# Fitting a minibinder to a Marinomonas RCK domain

How can a small helical protein hold on to a surface that mixes aromatic rings, aliphatic side chains and polar groups? It has to cover the greasy parts without crowding them, while leaving any buried polar atom a partner. That is the problem posed by this site on an RCK N-terminal domain-containing protein from Marinomonas.

Target sequence: MVIQLIHFFRQLFRRKAVPKKVIFIGIDYLCFSLSKSLLDNNKYAEQPIEIIAFIDDEPWNNRTQVHGVTVFSPSEISALVLKHKIDLIIQIHGESISIAENIWVGILKTKASLVTLEQTQDLATIQNLVYQACANSNNTKSSN

Starting binder, 79 residues: PTVAEQLERLLDSPDDLPAEDIIEAIRAYLASAARNPRAPEPVVREARDYLARLEAGEPVDQLEARGVLFRAYLVEINQ

A model of the two together, with the target as the first chain:
Amino acid sequence: MVIQLIHFFRQLFRRKAVPKKVIFIGIDYLCFSLSKSLLDNNKYAEQPIEIIAFIDDEPWNNRTQVHGVTVFSPSEISALVLKHKIDLIIQIHGESISIAENIWVGILKTKASLVTLEQTQDLATIQNLVYQACANSNNTKSSN
Amino acid sequence: PTVAEQLERLLDSPDDLPAEDIIEAIRAYLASAARNPRAPEPVVREARDYLARLEAGEPVDQLEARGVLFRAYLVEINQ
Repeated sequence: MVIQLIHFFRQLFRRKAVPKKVIFIGIDYLCFSLSKSLLDNNKYAEQPIEIIAFIDDEPWNNRTQVHGVTVFSPSEISALVLKHKIDLIIQIHGESISIAENIWVGILKTKASLVTLEQTQDLATIQNLVYQACANSNNTKSSN
Repeated sequence: PTVAEQLERLLDSPDDLPAEDIIEAIRAYLASAARNPRAPEPVVREARDYLARLEAGEPVDQLEARGVLFRAYLVEINQ
């Protein structure tokens, strides 16, 4: 009883990294599934994820909600990155929306890391790549 | 169950979706959309066109099917 209770409290108070702030480019099915998997795993993960925004270019999706997170237009990405100090931008190639080149130029000038995932990869693989990108974003942000 | 709940059940399934379940769900969505003046025409058209392909006997591509169902689901939950 006491040993099991101590063990339980240690799991509740396990040291976790500060959540990484993430933007998803796209709201299609694989983006929805990956984001749900990351959010569901937050209580277990050593690196929790906070989703700040989803990005979509269809007018009817603008300012709607996915997992309680607001959908913004592609032109707003750079402002969101600056405002919220975004760590990581996630794109799934072949599933996510296409972003105009001038918007990409603006994104690449920010300090946010970008991970581009492939729709042909399984969910577990792309989830692990996200956590690897989060670890690498520490190096990008804190490096001088 | 609501159309959104029906779609969510299919989208949460880890197994391949049978064509008849997809057809049933799309028909339910289209009936709901017919009563909704705010339903986005591109989503409605996509669902209608995909339904016609499945009813014509086209084999199910699971990623495509889930995409169509998800876009309908997103409209339904944000109404």

All structures and outcomes here are computed, with each design judged at its predicted interface rather than measured.

At the start, the binder's fourth helix lies across the target, with L63 against target L30, R66 against target Y29, F70 against target D28, Y29 and F32, L74 against target I27, and N78 beside target T64 and Q65. Binder L11, from the first helix, also meets target Y29, while binder P40, P42 and V43 gather around target W60.

Every change is made in the binder. Each mutant is built on, and compared with, the best design so far, called the template.

## R66→G + N78→Q

With R66→G + N78→Q, predicted binding weakens. Glycine gives up the arginine's hydrogen bond and packing with target Y29. Glutamine still rests on target T64 but, one carbon longer than asparagine, loses the hydrogen bond to the target's Q65 backbone. Binder F70 also leaves that tyrosine, and new packing by binder L7 and L11 apparently cannot compensate.

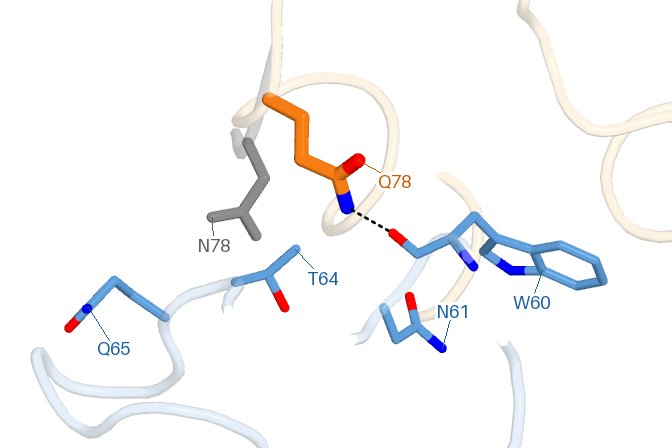
N78→Q near target W60, T64 and Q65, with the old side chain gray, the new one orange and the target's residues blue. These views use one predicted model apiece and draw its polar contacts as dashes; the text follows the consensus of the predictions, so the two can differ.

## P18→L + L63→R

Computationally, the binder carrying P18→L + L63→R binds comparably to the template. Loop position 18 makes no lasting contact either way. At 63, packing on target L30 is exchanged for a salt bridge with target E95, plausibly an even trade. The template is unchanged.

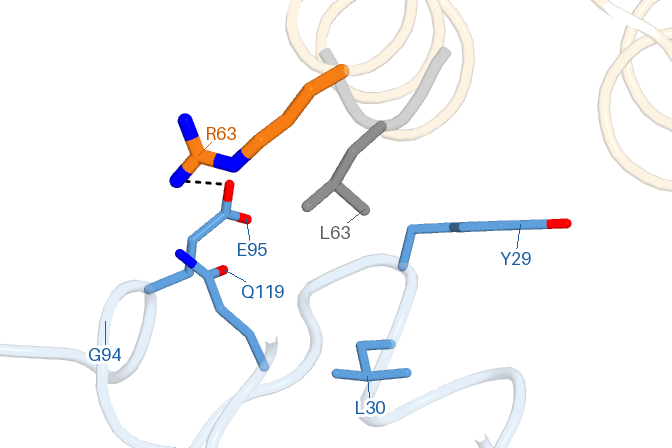
L63→R with target L30, E95 and Q119.

## L11→V + F70→L + Y73→A + L74→D

Relative to the template, L11→V + F70→L + Y73→A + L74→D makes the predicted interaction far weaker, and the mutant cannot be placed reliably. The changes shrink side chains that covered target Y29 and F32 and put a charge where leucine met target I27. Burying a carboxylate is costly, though no single change can be blamed.

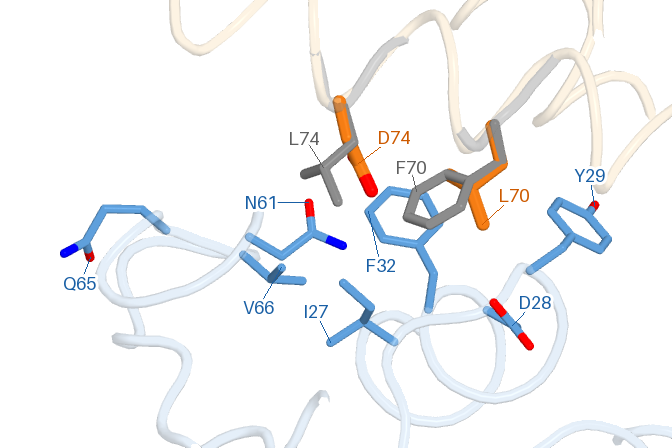
F70→L and L74→D laid onto the template's pose, near target I27, Y29 and F32.

## G67→I + N78→T

The G67→I + N78→T mutant's affinity is estimated to be far lower than the template's, with no dependable docking position. Binder G67 only grazed target Y29, and a branched residue may fit poorly there. Threonine also lacks the amide with which asparagine reached the target's Q65 backbone.

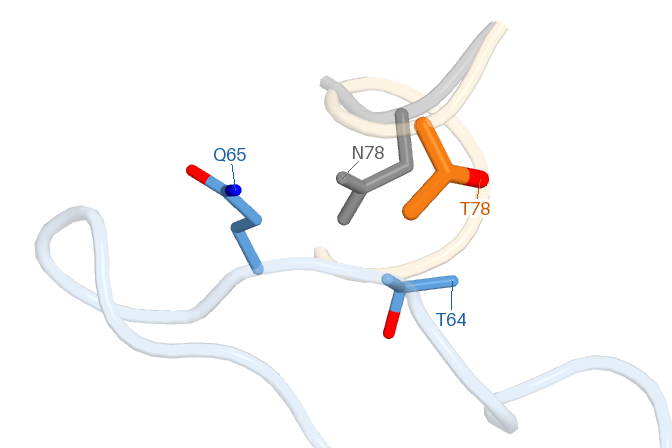
N78→T beside target T64 and Q65.

## P40→D + P42→N

With P40→D + P42→N, modelled binding weakens sharply and the arrangement of the complex becomes uncertain. Both prolines lay against target W60. Their rings offer an indole a nonpolar surface and stiffen the binder's backbone, and two flexible polar residues probably do neither job well.

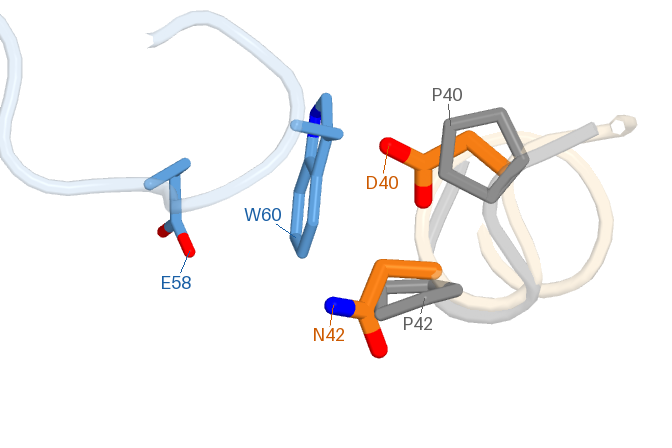
P40→D and P42→N overlaid on the template's pose, near target E58 and W60.

## L11→T + R66→Y + L74→Q + N78→S

In the calculation, the binder carrying L11→T + R66→Y + L74→Q + N78→S binds much less favorably than the template and finds no convincing orientation. The leucines that covered target Y29 and I27 turn polar, and the residues that hydrogen-bonded to target Y29 and Q65 are both replaced. The interface is probably disturbed at several points at once.

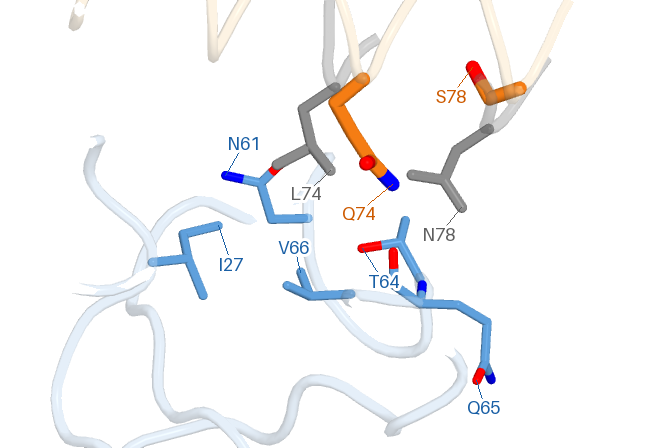
L74→Q and N78→S laid onto the template's pose, near target I27, T64 and Q65.

## V43→A + L63→A

Relative to the template, V43→A + L63→A makes the computed interaction much weaker, leaving the binder's placement in doubt. Valine packed on target W60 and leucine on target L30. Alanine suits a helix, but its lone methyl group probably falls short of those partners.

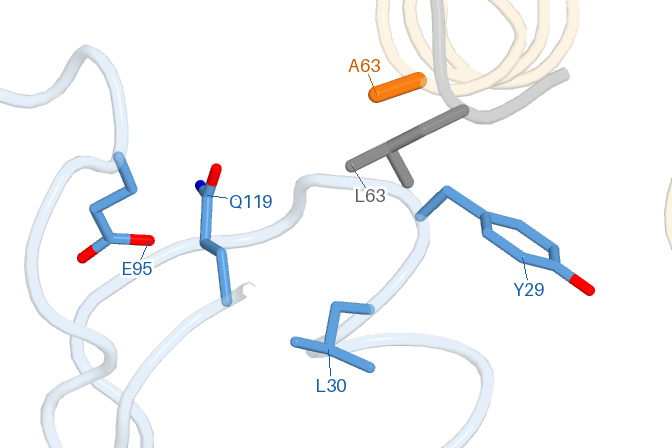
L63→A with target Y29, L30 and E95.

## R66→L + N78→Y

The R66→L + N78→Y mutant's affinity is estimated to be far below the template's, and no trustworthy complex emerges. Leucine cannot hydrogen-bond to target Y29, and tyrosine puts a bulky ring where a small amide met target T64 and Q65. Extra hydrophobic surface seems no substitute for these polar contacts.

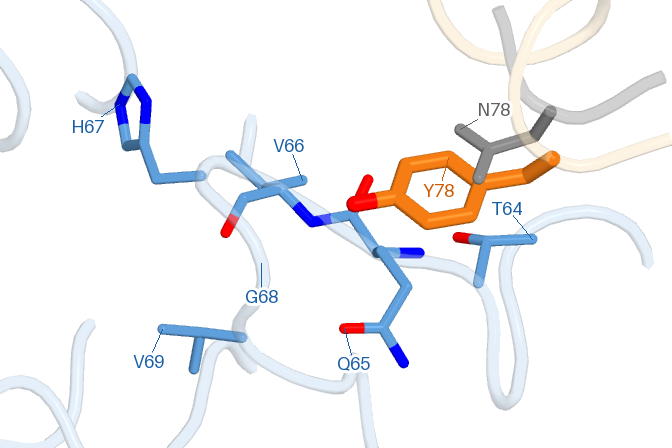
N78→Y overlaid on the template's pose, near target T64, Q65 and V66.

## L11→M + P40→V + G67→M + R71→K

With L11→M + P40→V + G67→M + R71→K, predicted binding holds steady. M11 only brushes target Y29, but M67 gains packing on target L30, and V40 keeps the contact with target W60. K71 loses what was only a marginal contact with target D28. Gains and losses may cancel, and the template stays. Position 67 can evidently hold more than glycine, at least when the side chain is flexible.

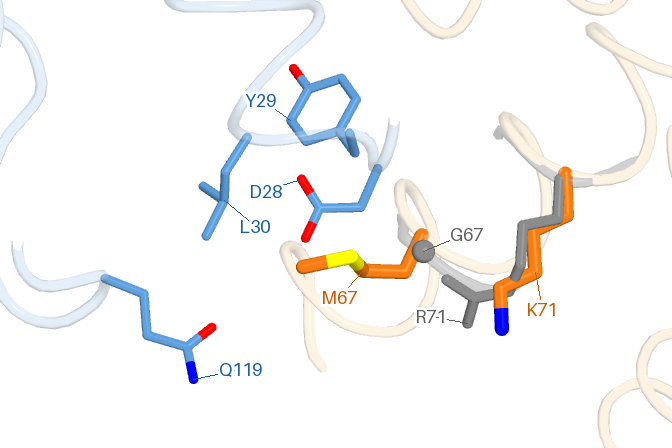
G67→M and R71→K near target D28, Y29 and L30.

## L63→R + L74→Y

Computationally, the binder carrying L63→R + L74→Y binds more favorably than the template. Where leucine reached only target I27, tyrosine also covers target T64 and V66 and hydrogen-bonds to that threonine. R63 leaves target L30 for a hydrogen bond with target Q119, and binder L11 gains a backbone hydrogen bond with target Y29.

The earlier mutant containing L63→R was neutral, which points toward the tyrosine without proving it responsible. Both changes enter the template.

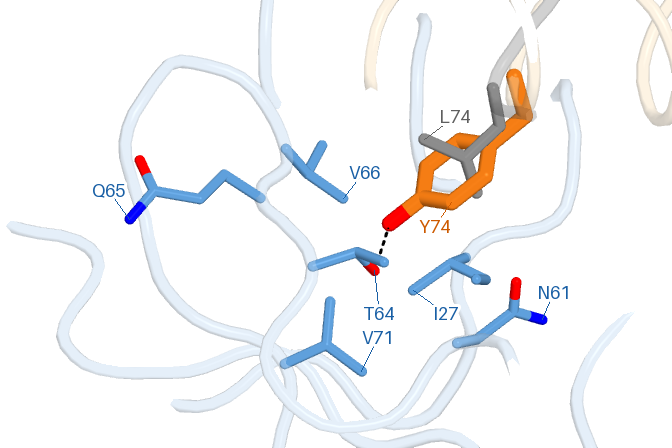
L74→Y among target I27, T64 and V66.

## P42→F + Y74→T

Relative to the new template, P42→F + Y74→T makes the predicted interaction far weaker, with no well-defined binding position. Threonine is probably too short and polar to span target I27, T64 and V66. Phenylalanine may also be too large for the place proline occupied against target W60.

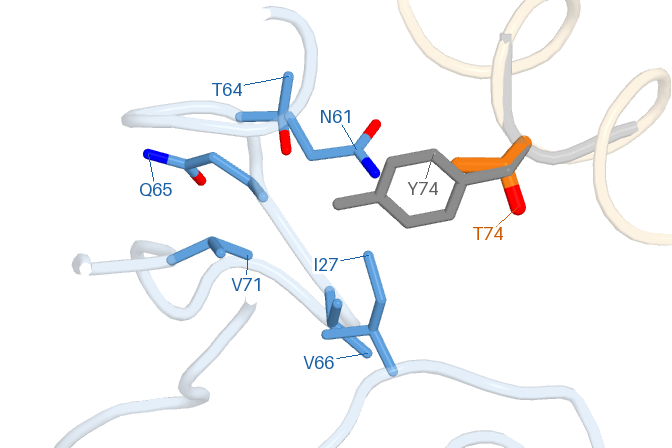
Y74→T laid onto the template's pose, near target I27, T64 and V66.

## I26→V + F70→I

The I26→V + F70→I mutant's affinity is estimated to be far higher than the template's. Binder position 26 has no steady contact before or after. I70 keeps the packing on target Y29 and F32 but no longer presses on target D28. Binder Y74 meanwhile leaves target T64, packs on target F32 and hydrogen-bonds to the target's I27 backbone.

A smaller residue at 70 may let the helix settle more closely, though an indirect effect of V26 cannot be excluded. Both changes are carried forward.

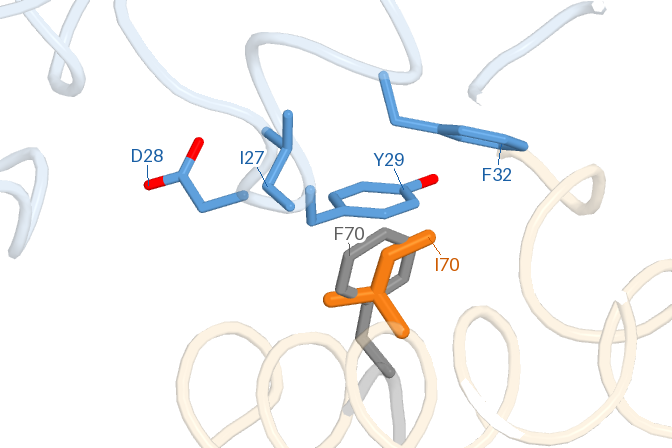
F70→I facing target D28, Y29 and F32.

## S13→M + Y74→I

With S13→M + Y74→I, modelled binding is about the same. Position 13 stays at the fringe of target Y29. Isoleucine gives up the tyrosine's hydrogen bond and its contact with target F32 but still packs on target I27 and V66, while binder R63 and N78 add packing on target Q119 and Q65, respectively. Nonpolar cover at 74 may therefore matter more than the hydroxyl. The template keeps S13 and Y74.

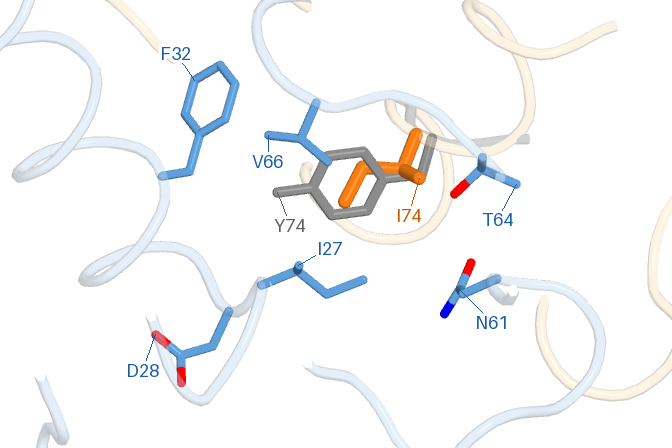
Y74→I with target I27, F32 and V66.

## R45→E + E55→R + I70→V + I77→V

In the model, the binder carrying R45→E + E55→R + I70→V + I77→V binds more favorably than the template. V70 still packs on target Y29 and F32, and binder L11 now reaches that phenylalanine too. The two charge reversals make no steady target contact, and V77 loses a faint one with target Q65. Trimming position 70 may allow a snugger fit, but the contacts do not settle which change helps. All four join the template.

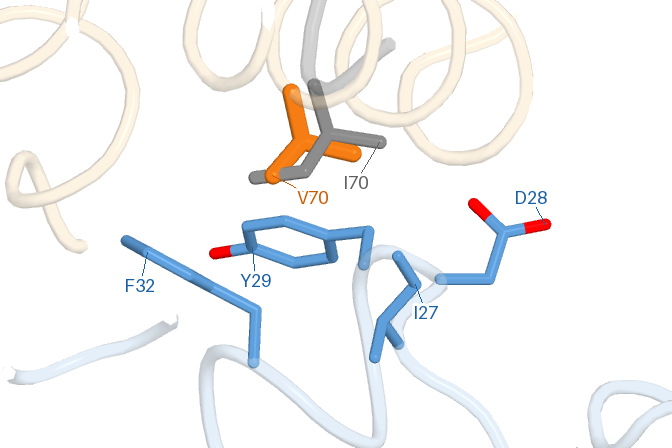
I70→V facing target Y29 and F32.

## P40→W + P42→V

Relative to the template, P40→W + P42→V makes the computed interaction weaker. Both new residues touch target W60, the tryptophan also reaches target T64, and binder R63 forms a salt bridge with target E95. Yet binder V43 loses its hold on target W60, suggesting that the new ring disrupts a compact cluster.

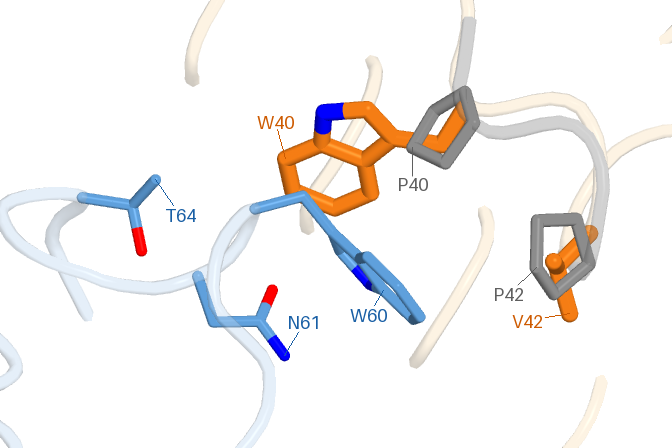
P40→W and P42→V around target W60 and T64.

## R66→K + N78→H

The R66→K + N78→H mutant's affinity is estimated to be far lower than the template's, and the binder shifts on the target. Neither new residue makes a lasting contact, so the hydrogen bonds to target Y29 and Q65 are gone. Lysine keeps the charge but lacks arginine's flat guanidinium, and histidine presents its polar atoms differently from asparagine. Geometry appears to count along with polarity.

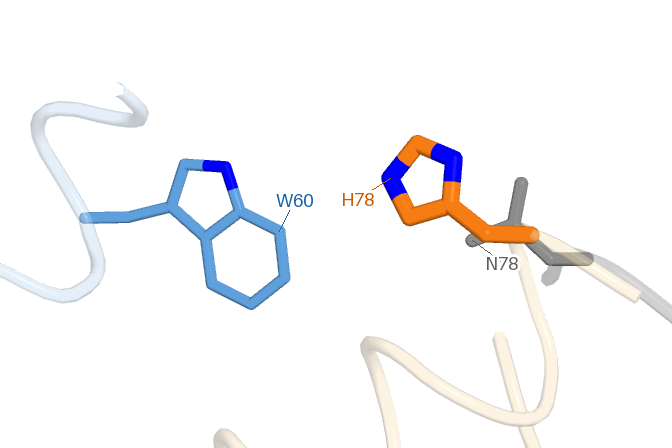
N78→H with target W60, the old binder laid onto the new pose.

## P14→G + I23→R

With P14→G + I23→R, predicted binding is essentially unchanged. Neither the loop position nor the one in the second helix engages the target, before or after, which probably explains why such different chemistry is tolerated. Neither change is kept.

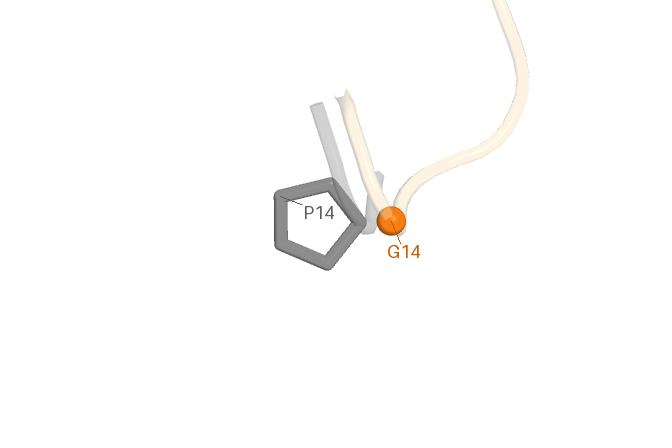
P14→G, with no target residue close enough to be drawn.

## L11→K + D12→E + R66→L + N78→E

Computationally, the binder carrying L11→K + D12→E + R66→L + N78→E binds far less favorably than the template, and its position cannot be trusted. Lysine brings a charge to where leucine packed on target Y29 and F32, and the side chains that hydrogen-bonded to target Y29 and Q65 are again replaced. D12→E, which keeps a negative charge next to target K36, looks the mildest change but cannot be judged separately.

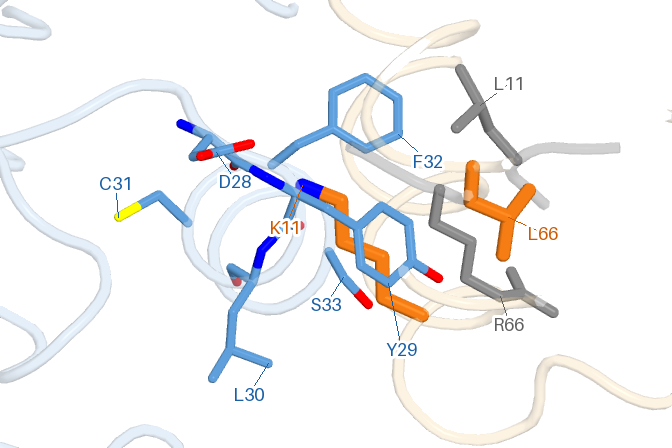
L11→K and R66→L overlaid on the template's pose, near target Y29 and F32.

## P40→W + R63→I

Relative to the template, P40→W + R63→I makes the predicted interaction weaker. Isoleucine loses the arginine's glancing contacts with target E95 and Q119. W40 packs on target W60, but binder V43 again loses contact with it. Seeing this in both tryptophan mutants strengthens the inference that position 40 is being overfilled.

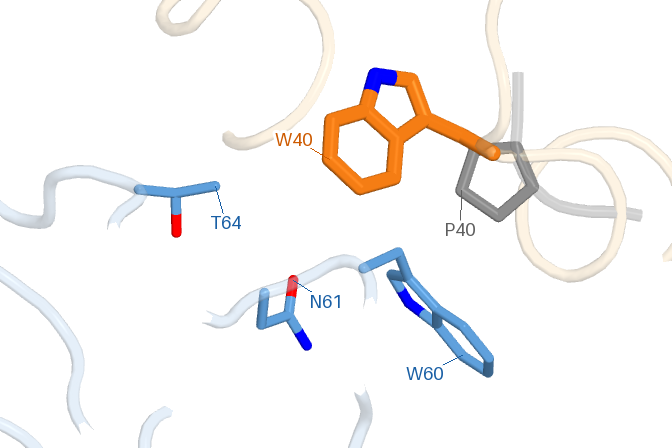
P40→W near target W60 and T64.

## What this target wants from a binder

The best design carries I26→V + R45→E + E55→R + L63→R + F70→V + L74→Y + I77→V. It is predicted to bind far better than the starting design, through a confidently modelled interface.

Final sequence: PTVAEQLERLLDSPDDLPAEDIIEAVRAYLASAARNPRAPEPVVEEARDYLARLRAGEPVDQREARGVLVRAYYVEVNQ

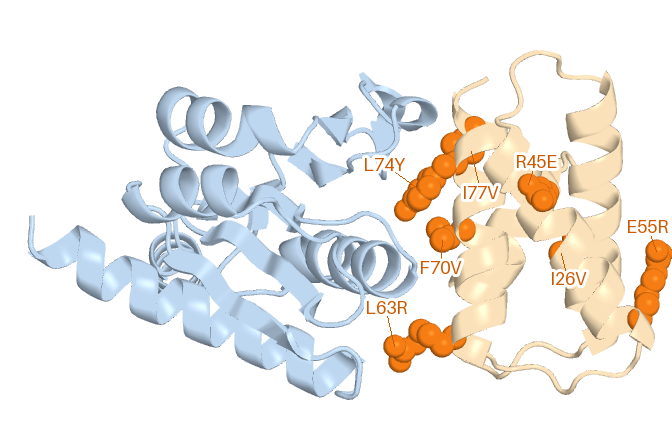
The whole final complex, with the target pale blue, the binder pale orange and the side chains that differ from the start as orange spheres.

Most changes came in groups, so the preferences at single positions are inferences.

Against target Y29 and F32, the predictions favor leucine at binder position 11 and a compact, branched residue at 70, valine or isoleucine, with binder Y73 adding cover on the phenylalanine. Next to these, binder D12 rests against target K36. Over target I27 and V66, they favor a substantial, largely nonpolar residue at binder position 74. Tyrosine adds a hydrogen bond, but isoleucine performs comparably.

They also favor keeping binder R66 for its hydrogen bond to target Y29 and binder N78 for its bond to the target's Q65 backbone. Every mutant replacing either fares worse, although neither was changed alone. Around target W60, they favor the small nonpolar cluster of binder P40, P42 and V43, with valine tolerated at 40.

The predictions argue against polar or charged residues at binder positions 11, 40 and 42, small or flexible polar ones at 74, and large rings crowding target W60. This site appears to reward close-fitting nonpolar side chains, held in register by precisely placed hydrogen bonds.